The target is the phage gp6-like head-tail connector protein from Myroides.

Target sequence: MVKAEVKEEEGVMLLDLKLAKKHLRVEEDYVEDDELIELQIASALAVAENYTGRKFAKGQIEIVTDSASDVTIEKKSMNDVVQGVEVIEEGVDSIPLPASAYYVNVGNAELYTVKFRDVVLTEGQQLKIVIDYGYTSKTLPKPIKQAMLLSVGEAFEKREDRAQGNNSAVNNLLRPYKKWA

Starting minibinder sequence: HTPEERLERILRELAENIAYFERKLAEAEAEARRLGGGPAARANADYRQYLRLRIQALRNKQRVWEAKQ

This is the structural model for those sequences.
């Protein structure tokens, strides 16, 4: 049996509030719009993730399997990384596999496979694969950051009933990160 | 199978697995003598430590099950 659990980091701001305020020409010490701007940052992120079909917010996948068979995984982001694999057992401290005991076979833009070498499991043992995905504010690719800044700027100027803005610049910046159909 | 037969099977499997990992450790220790420094030696050291941890966990489990005899 293979089970997966996704854990996302809460409260992490991928677009720095200070940078967003600079883009909006709001003074750093004027805090009256901070909550609004933070909501607009969260909305810009959600729109970007929906458009691309990828996760940019940092998160982690834990996959538990009963055997050392190949595990094929759907990419969450452009930068999914297998952090490690552990032998686990109820009531027993986990044992990390050495790096030589597994490897990642990159199949295509959407899938990758974890493969094992000479891994023996005894009764009651499982393998836990830990995968990190997504970005921090420091690692977020600049085109995505710029797309989010444009989205925030448009939302900030259009917080009342006014004409809809053109999203072509935002979409052009995001398109290279879009999942295949 | 009776409870006694299951206990005997579990103890036999633990002993077999311990022997397997001890053999792999001995092989890795022999290989370590032929390696110099660098990445291959570090990989071998990591593998030997992994094997020791697997053996320790199995011996702990063996002790628990032997207490049920």
């Amino acid at each position: 049996m293979v089970k997966a659990e996704v854990k996302e980091e809460e409260g992490v701001m991928l677009l720095d509030l200070k940078l967003a305020k600079k883009h909006l020409r709001v003074e750093e010490d004027y805090v009256e719009d901070d909550e609004l701007i933070e909501l607009q940052i969260a909305s810009a992120l959600a729109v970007a993730e929906n458009y691309t079909g990828r996760k940019f917010a940092k998160g982690q996948i834990e996959i538990v399997t009963d055997s050392a068979s190949d595990v094929t995984i759907e990419k969450k982001s452009m930068n999914d990384v297998v952090q490690g694999v552990e032998v686990i057992e109820e009531g027993v401290d986990s044992i990390p596999l050495p790096a030589s005991a597994y490897y990642v076979n990159v199949g295509n833009a959407e899938l990758y496979t974890v493969k094992f070498r000479d891994v023996v499991l005894t009764e009651g043992q499982q393998l836990k694969i830990v995968i990190d995905y997504g970005y921090t504010s420091k690692t977020l690719p600049k085109p995505i950051k710029q797309a989010m800044l444009l989205s925030v700027g448009e939302a900030f100027e259009k917080r009342e009933d006014r004409a809809q803005g053109n999203n072509s610049a935002v979409n052009n910046l995001l398109r290279p990160y879009k999942k295949w159909a | 199978h009776t409870p006694e037969e299951r206990l005997e099977r579990i103890l036999r499997e633990l002993a077999e697995n311990i022997a397997y990992f001890e053999r792999k450790l001995a092989e890795a220790e022999a290989e370590a003598r032929r390696l110099g420094g660098g990445p291959a030696a570090r990989a071998n050291a990591d593998y030997r430590q992994y094997l020791r941890l697997r053996i320790q966990a199995l011996r702990n489990k063996q002790r628990v099950w032997e207490a049920k005899q």

All structures and outcomes described here are computational predictions rather than laboratory measurements.

## Step 1: Y47I and Y50V

On the binder's second helix, Y50 lies against target I95, L97 and P98, while Y47 only grazes P98. Following Y47I and Y50V, the binder is predicted to bind far less tightly than the starting sequence, which remains the working design. No reliable bound arrangement emerges. Valine may be too short to cover this hydrophobic loop patch, although the two swaps cannot be separated.

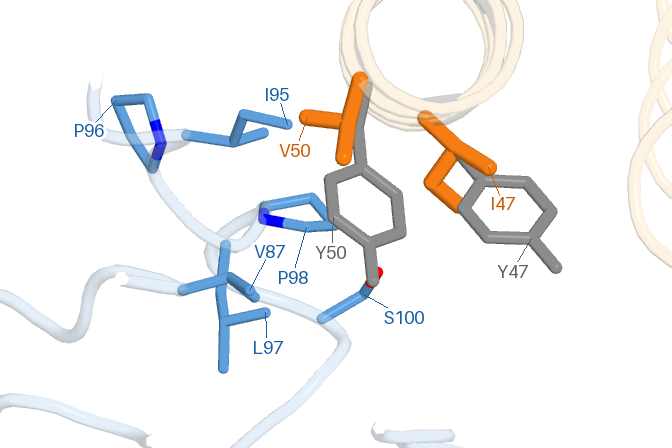
Y47I and Y50V, overlaid on the earlier pose near target I95, L97 and P98, with old side chains gray, new ones orange and target residues blue. Here and below, any dashes link polar atoms that lie close in one sampled model; the description keeps to bonds found in a majority of the models.

## Step 2: Y20L and F21I

On the binder's first helix, Y20 rests on target V120 and F21 brushes it. The computed outcome of Y20L with F21I is strongly negative for binding. The binder cannot be placed with confidence, suggesting that at least one of these rings helps seat it.

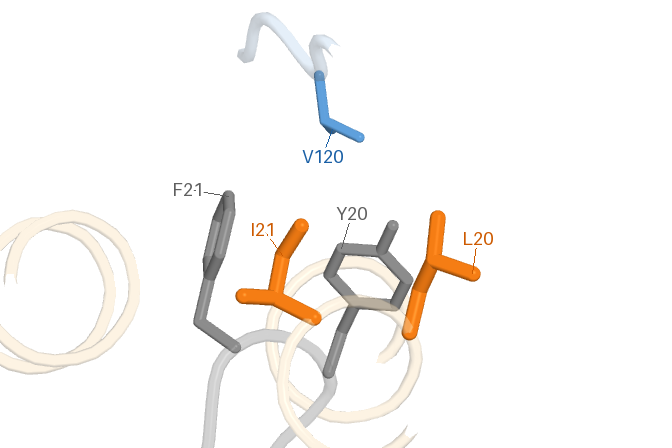
Y20L and F21I beside target V120.

## Step 3: N17A and Y50W

N17A shortens a side chain touching target T122, and Y50W enlarges the ring over target I95, L97 and P98. This binder is a far weaker predicted hit than the working design. Its placement is uncertain, and either lost contact or added bulk could be responsible.

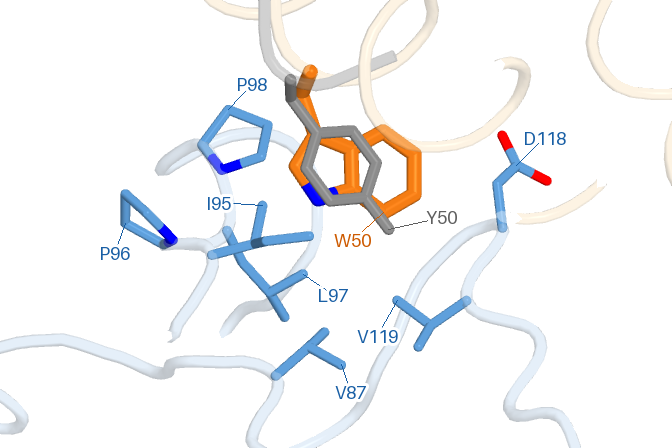
Y50W near target I95, L97 and P98.

## Step 4: Y20F and F21V

Beside target V120, Y20F removes a hydroxyl and F21V removes a ring. Following these swaps, the binder is expected to bind less tightly than the working design. Yet F20 meets target D118 as well as V120, binder R6 and I10 reach target E123, and binder L14 reaches target T122. These gains do not explain the decline, which may reflect the smaller side chain at position 21.

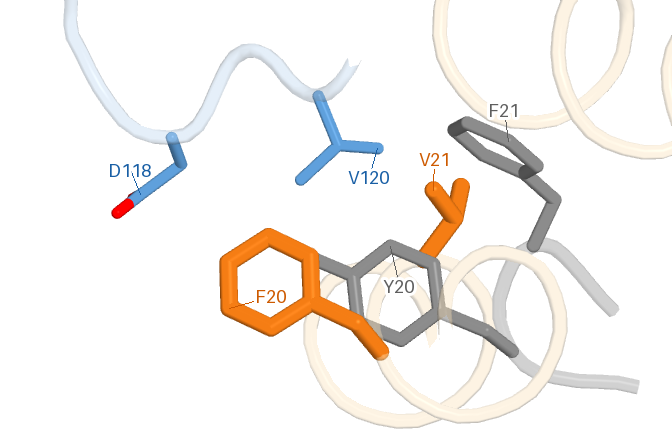
Y20F and F21V with target D118 and V120.

## Step 5: Y50W and L53Y

Binder Y50 and L53 both lean on target I95, with Y50 extending to L97 and P98. Computed against the working design, Y50W with L53Y is strongly unfavorable for binding. No dependable complex results. Both tryptophan variants have now fared poorly, hinting that the larger ring fits this patch badly, though neither isolates it.

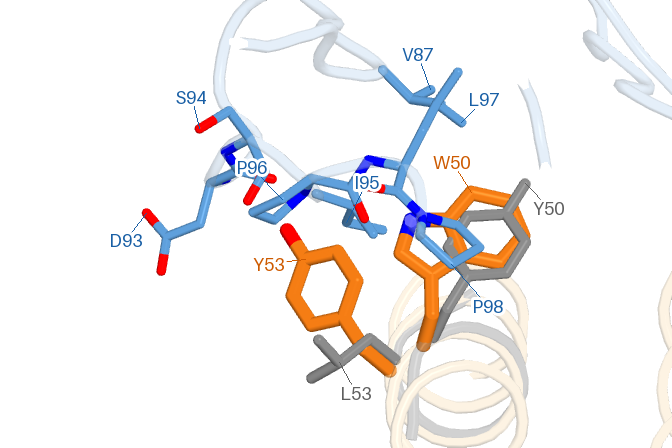
Y50W and L53Y, overlaid on the earlier pose near target I95, L97 and P98.

## Step 6: F21I and R54Q

Binder F21 skims target V120. R54, on the second helix, contacts target V87 and I95 and hydrogen-bonds to target Q125 and the V120 backbone. With F21I and R54Q, the binder is modelled as a much weaker hit than the working design. Its position is unresolved. Glutamine may lack the necessary reach or hydrophobic surface, but F21I also accompanies the loss in step 2.

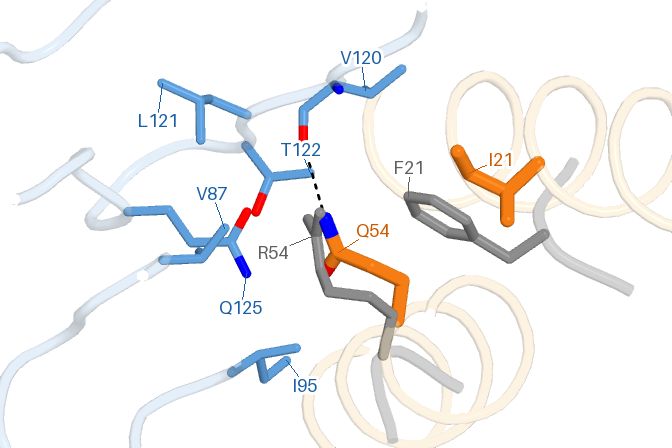
R54Q and F21I among target V87, I95, V120 and Q125.

## Step 7: D46H and R54K

D46H alters a residue at the fringe of target P98, while R54K replaces the arginine lying between target V87, I95, V120 and Q125. Following both swaps, predicted binding is far weaker than for the working design. The model finds no trustworthy placement, so retaining positive charge at position 54 appears insufficient, at least alongside H46.

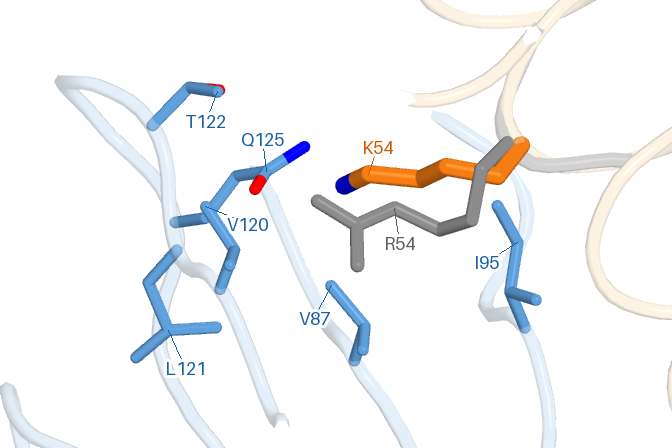
R54K, overlaid on the earlier pose near target V87, I95, V120 and Q125.

## Step 8: E13K and F21I

E13K reverses a negative charge close to target E123, and F21I again removes the ring near target V120. Relative to the working design, the computed effect on binding is strongly negative. No credible interface forms. Lysine should relieve the repulsion, so the recurring F21I is a plausible, unproven cause.

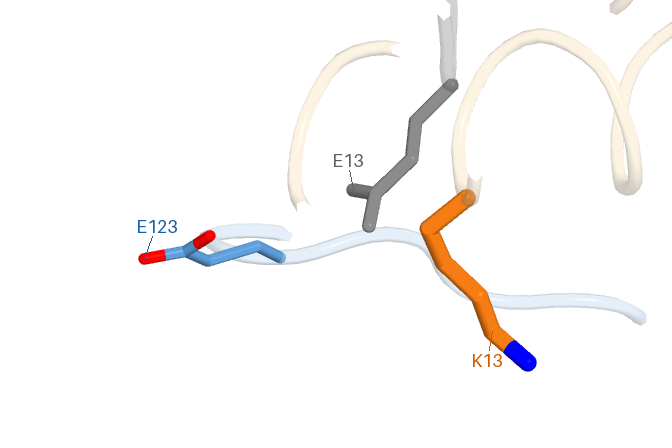
E13K beside target E123.

## Step 9: R9K and Y50M

Binder R9 forms a salt bridge with target E123, and binder Y50 covers target I95, L97 and P98. The binder with R9K and Y50M is a far weaker predicted hit than the working design. Its contacts cannot be assigned reliably. Lysine may reach E123 less readily, and flexible methionine may be a poor substitute for a flat ring.

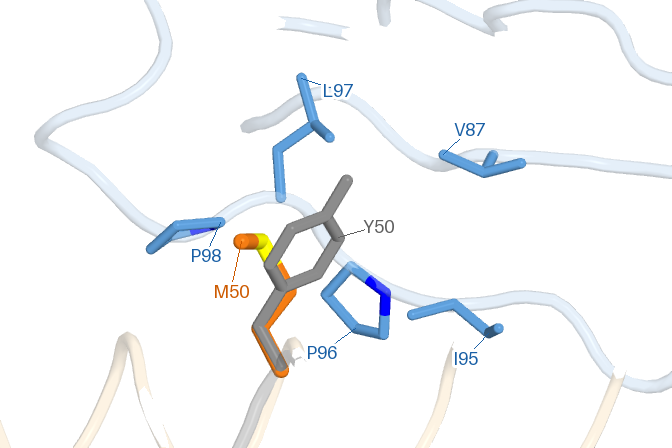
Y50M, overlaid on the earlier pose near target I95, L97 and P98.

## Step 10: Y20F and L53R

Binder Y20 sits against target V120, and binder L53 against target I95. Following Y20F and L53R, the binder is predicted to bind more tightly, and it becomes the working design.

R53 keeps the I95 contact and adds a hydrogen bond to the backbone of target S94, while F20 touches target D118 and V120. As in step 4, binder R6 gains a salt bridge to target E123, and binder I10 and L14 settle against target E123 and T122, respectively. Arginine probably suits its site by combining a nonpolar stem with a hydrogen-bonding tip, but the contrast with step 4 could also come from retaining F21.

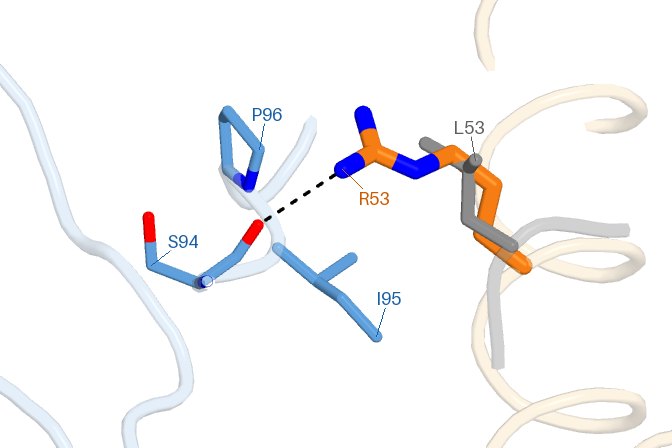
L53R with target S94, I95 and P96.

## Step 11: R9V and N17E

Binder R9 pairs with target E123. Binder N17 now touches target V120 and T122 and hydrogen-bonds to the L121 backbone. Computed against the new working design, R9V with N17E is strongly negative for binding. The complex is no longer well defined. Valine cannot form a salt bridge and glutamate lacks asparagine's hydrogen-bond donor, and either loss might matter.

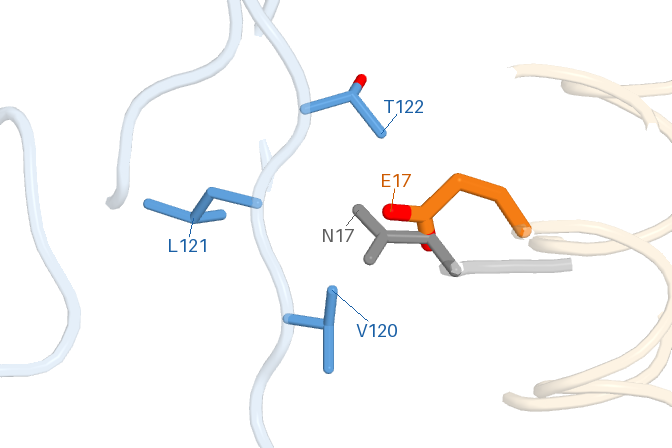
N17E near target V120, L121 and T122.

## Step 12: R9K and L58I

R9K shortens a salt-bridge partner of target E123, and L58I reshapes a second-helix residue in marginal contact with target T122 and Q125. This binder is a weaker predicted hit than the working design. I58 nestles against T122, but K9 makes no persistent contact. Binder N17 also loses its hold on target V120 and L121, and binder K61 its packing against target E89. These losses probably outweigh the gain.

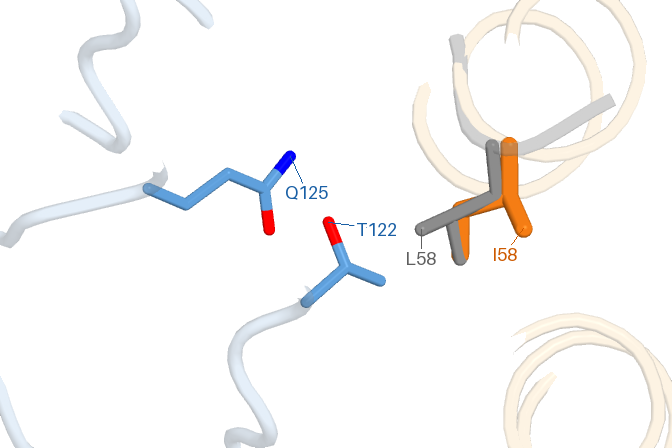
L58I beside target T122 and Q125.

## Step 13: L14Y and R53N

Binder L14 touches target T122, while binder R53 engages target I95 and the S94 backbone. Following L14Y and R53N, the binder is expected to bind much less tightly than the working design. Its docking is uncertain. Tyrosine may crowd T122, or asparagine may fall short of S94.

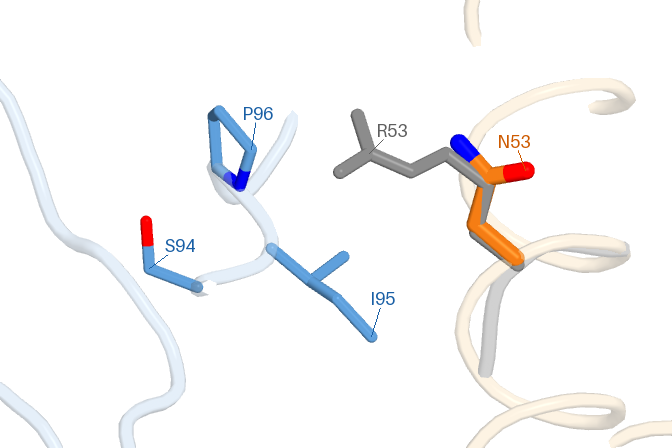
R53N, overlaid on the earlier pose near target S94, I95 and P96.

## Step 14: L14H and R53E

L14H puts a polar ring at the contact with target T122, and R53E reverses the charge beside target S94 and I95. The computed outcome for binding is strongly negative relative to the working design. No convincing complex appears. Histidine may fit less well than leucine, and a glutamate side chain cannot donate a hydrogen bond to the backbone.

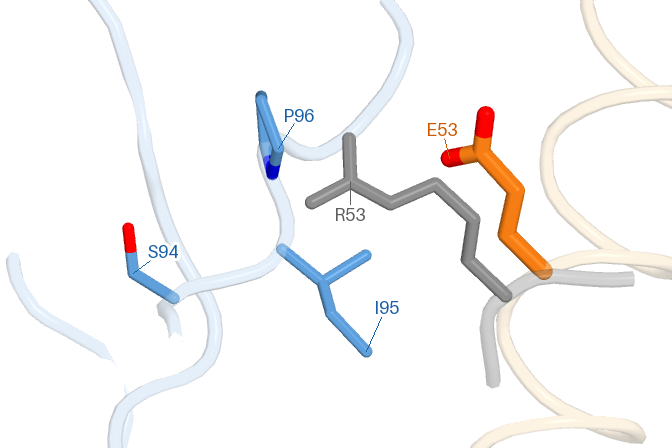
R53E near target S94, I95 and P96.

## Step 15: N17Y and F20I

Binder N17 engages target V120, L121 and T122, and binder F20 lies across target D118 and V120. With N17Y and F20I, the binder is a predicted hit comparable to the working design, so neither swap is kept. Y17 touches V120 and T122 without the backbone hydrogen bond, I20 has no stable partner, and the contacts gained by binder R6, I10 and L14 disappear. The new ring may compensate, but the contacts alone do not explain the tie.

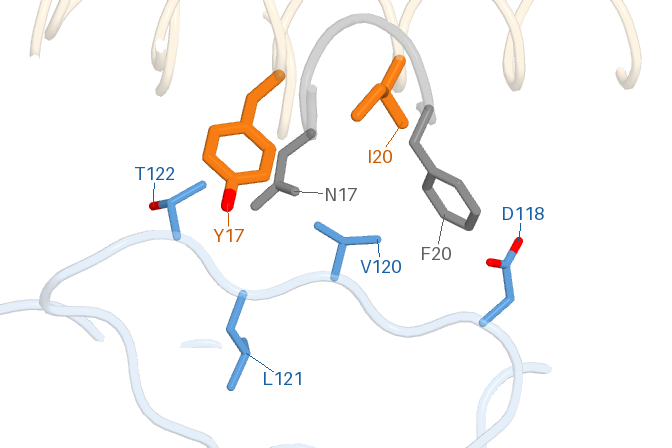
N17Y and F20I with target D118, V120, L121 and T122.

## Step 16: F21Y and R54M

Binder F21 now rests on target V120, whose backbone accepts a hydrogen bond from binder R54. That arginine also bonds to target Q125 and lies against V87 and I95. Following F21Y and R54M, the binder is predicted to bind more tightly than the working design, and both swaps are kept.

M54 preserves the contacts with V87 and I95 but gives up the hydrogen bonds. Y21 now bonds to the V120 backbone, and binder N17 gains a hydrogen bond to target T122. The swaps may be complementary, with tyrosine taking over a polar role while methionine serves the hydrophobic patch, though neither is tested alone.

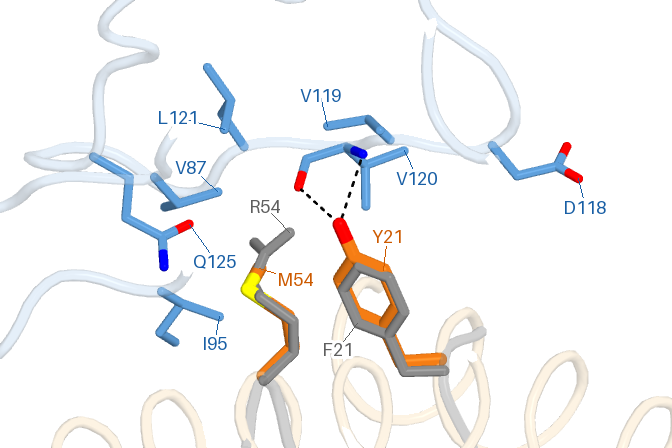
F21Y and R54M among target V87, I95, V120 and Q125.

## The resulting design and the target's preferences

The best design carries Y20F, F21Y, L53R and R54M. It has a confidently modelled interface and is predicted to bind far better than the starting sequence.

Final sequence: HTPEERLERILRELAENIAFYERKLAEAEAEARRLGGGPAARANADYRQYLRRMIQALRNKQRVWEAKQ

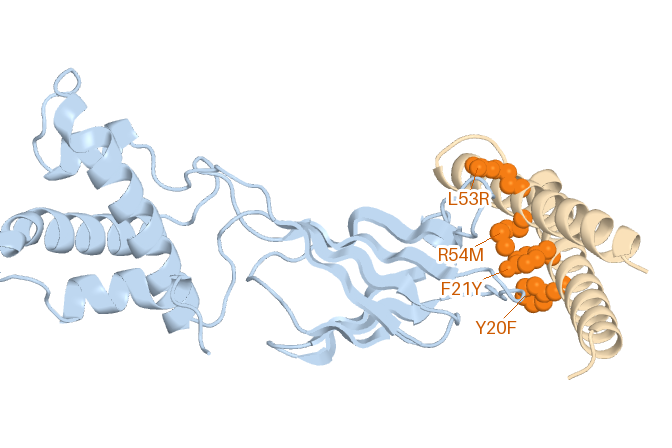
The final complex, with the target pale blue, the binder pale orange and side chains that differ from the start as orange spheres.

Because every step pairs two swaps, preferences at single positions remain inferences. On the binder's second helix, the predictions favor tyrosine at 50 over target I95, L97 and P98, arginine at 53 reaching the target S94 backbone, and methionine at 54 against target V87 and I95, in combination with binder Y21. On the first helix, they favor phenylalanine at 20 and a hydrogen-bonding tyrosine at 21 around target V120, with leucine at 14 and asparagine at 17 beside target T122. The ring at 20 appears dispensable when position 17 is tyrosine. Basic residues complete the interface, with binder R6 and R9 pairing with target E123, binder K24 with target D118, and binder K61 with target E89.

The predictions disfavor variants that replace binder Y50 or R9, put isoleucine or valine at 21, place a ring at 14, or introduce glutamate at 17 or 53. Asparagine or tyrosine at 53 and glutamine or lysine at 54 also fare poorly in the pairings tried. Overall, the favored binder covers the target's hydrophobic loop residues, hydrogen-bonds to their exposed backbone and meets the surrounding acidic residues with positive charge.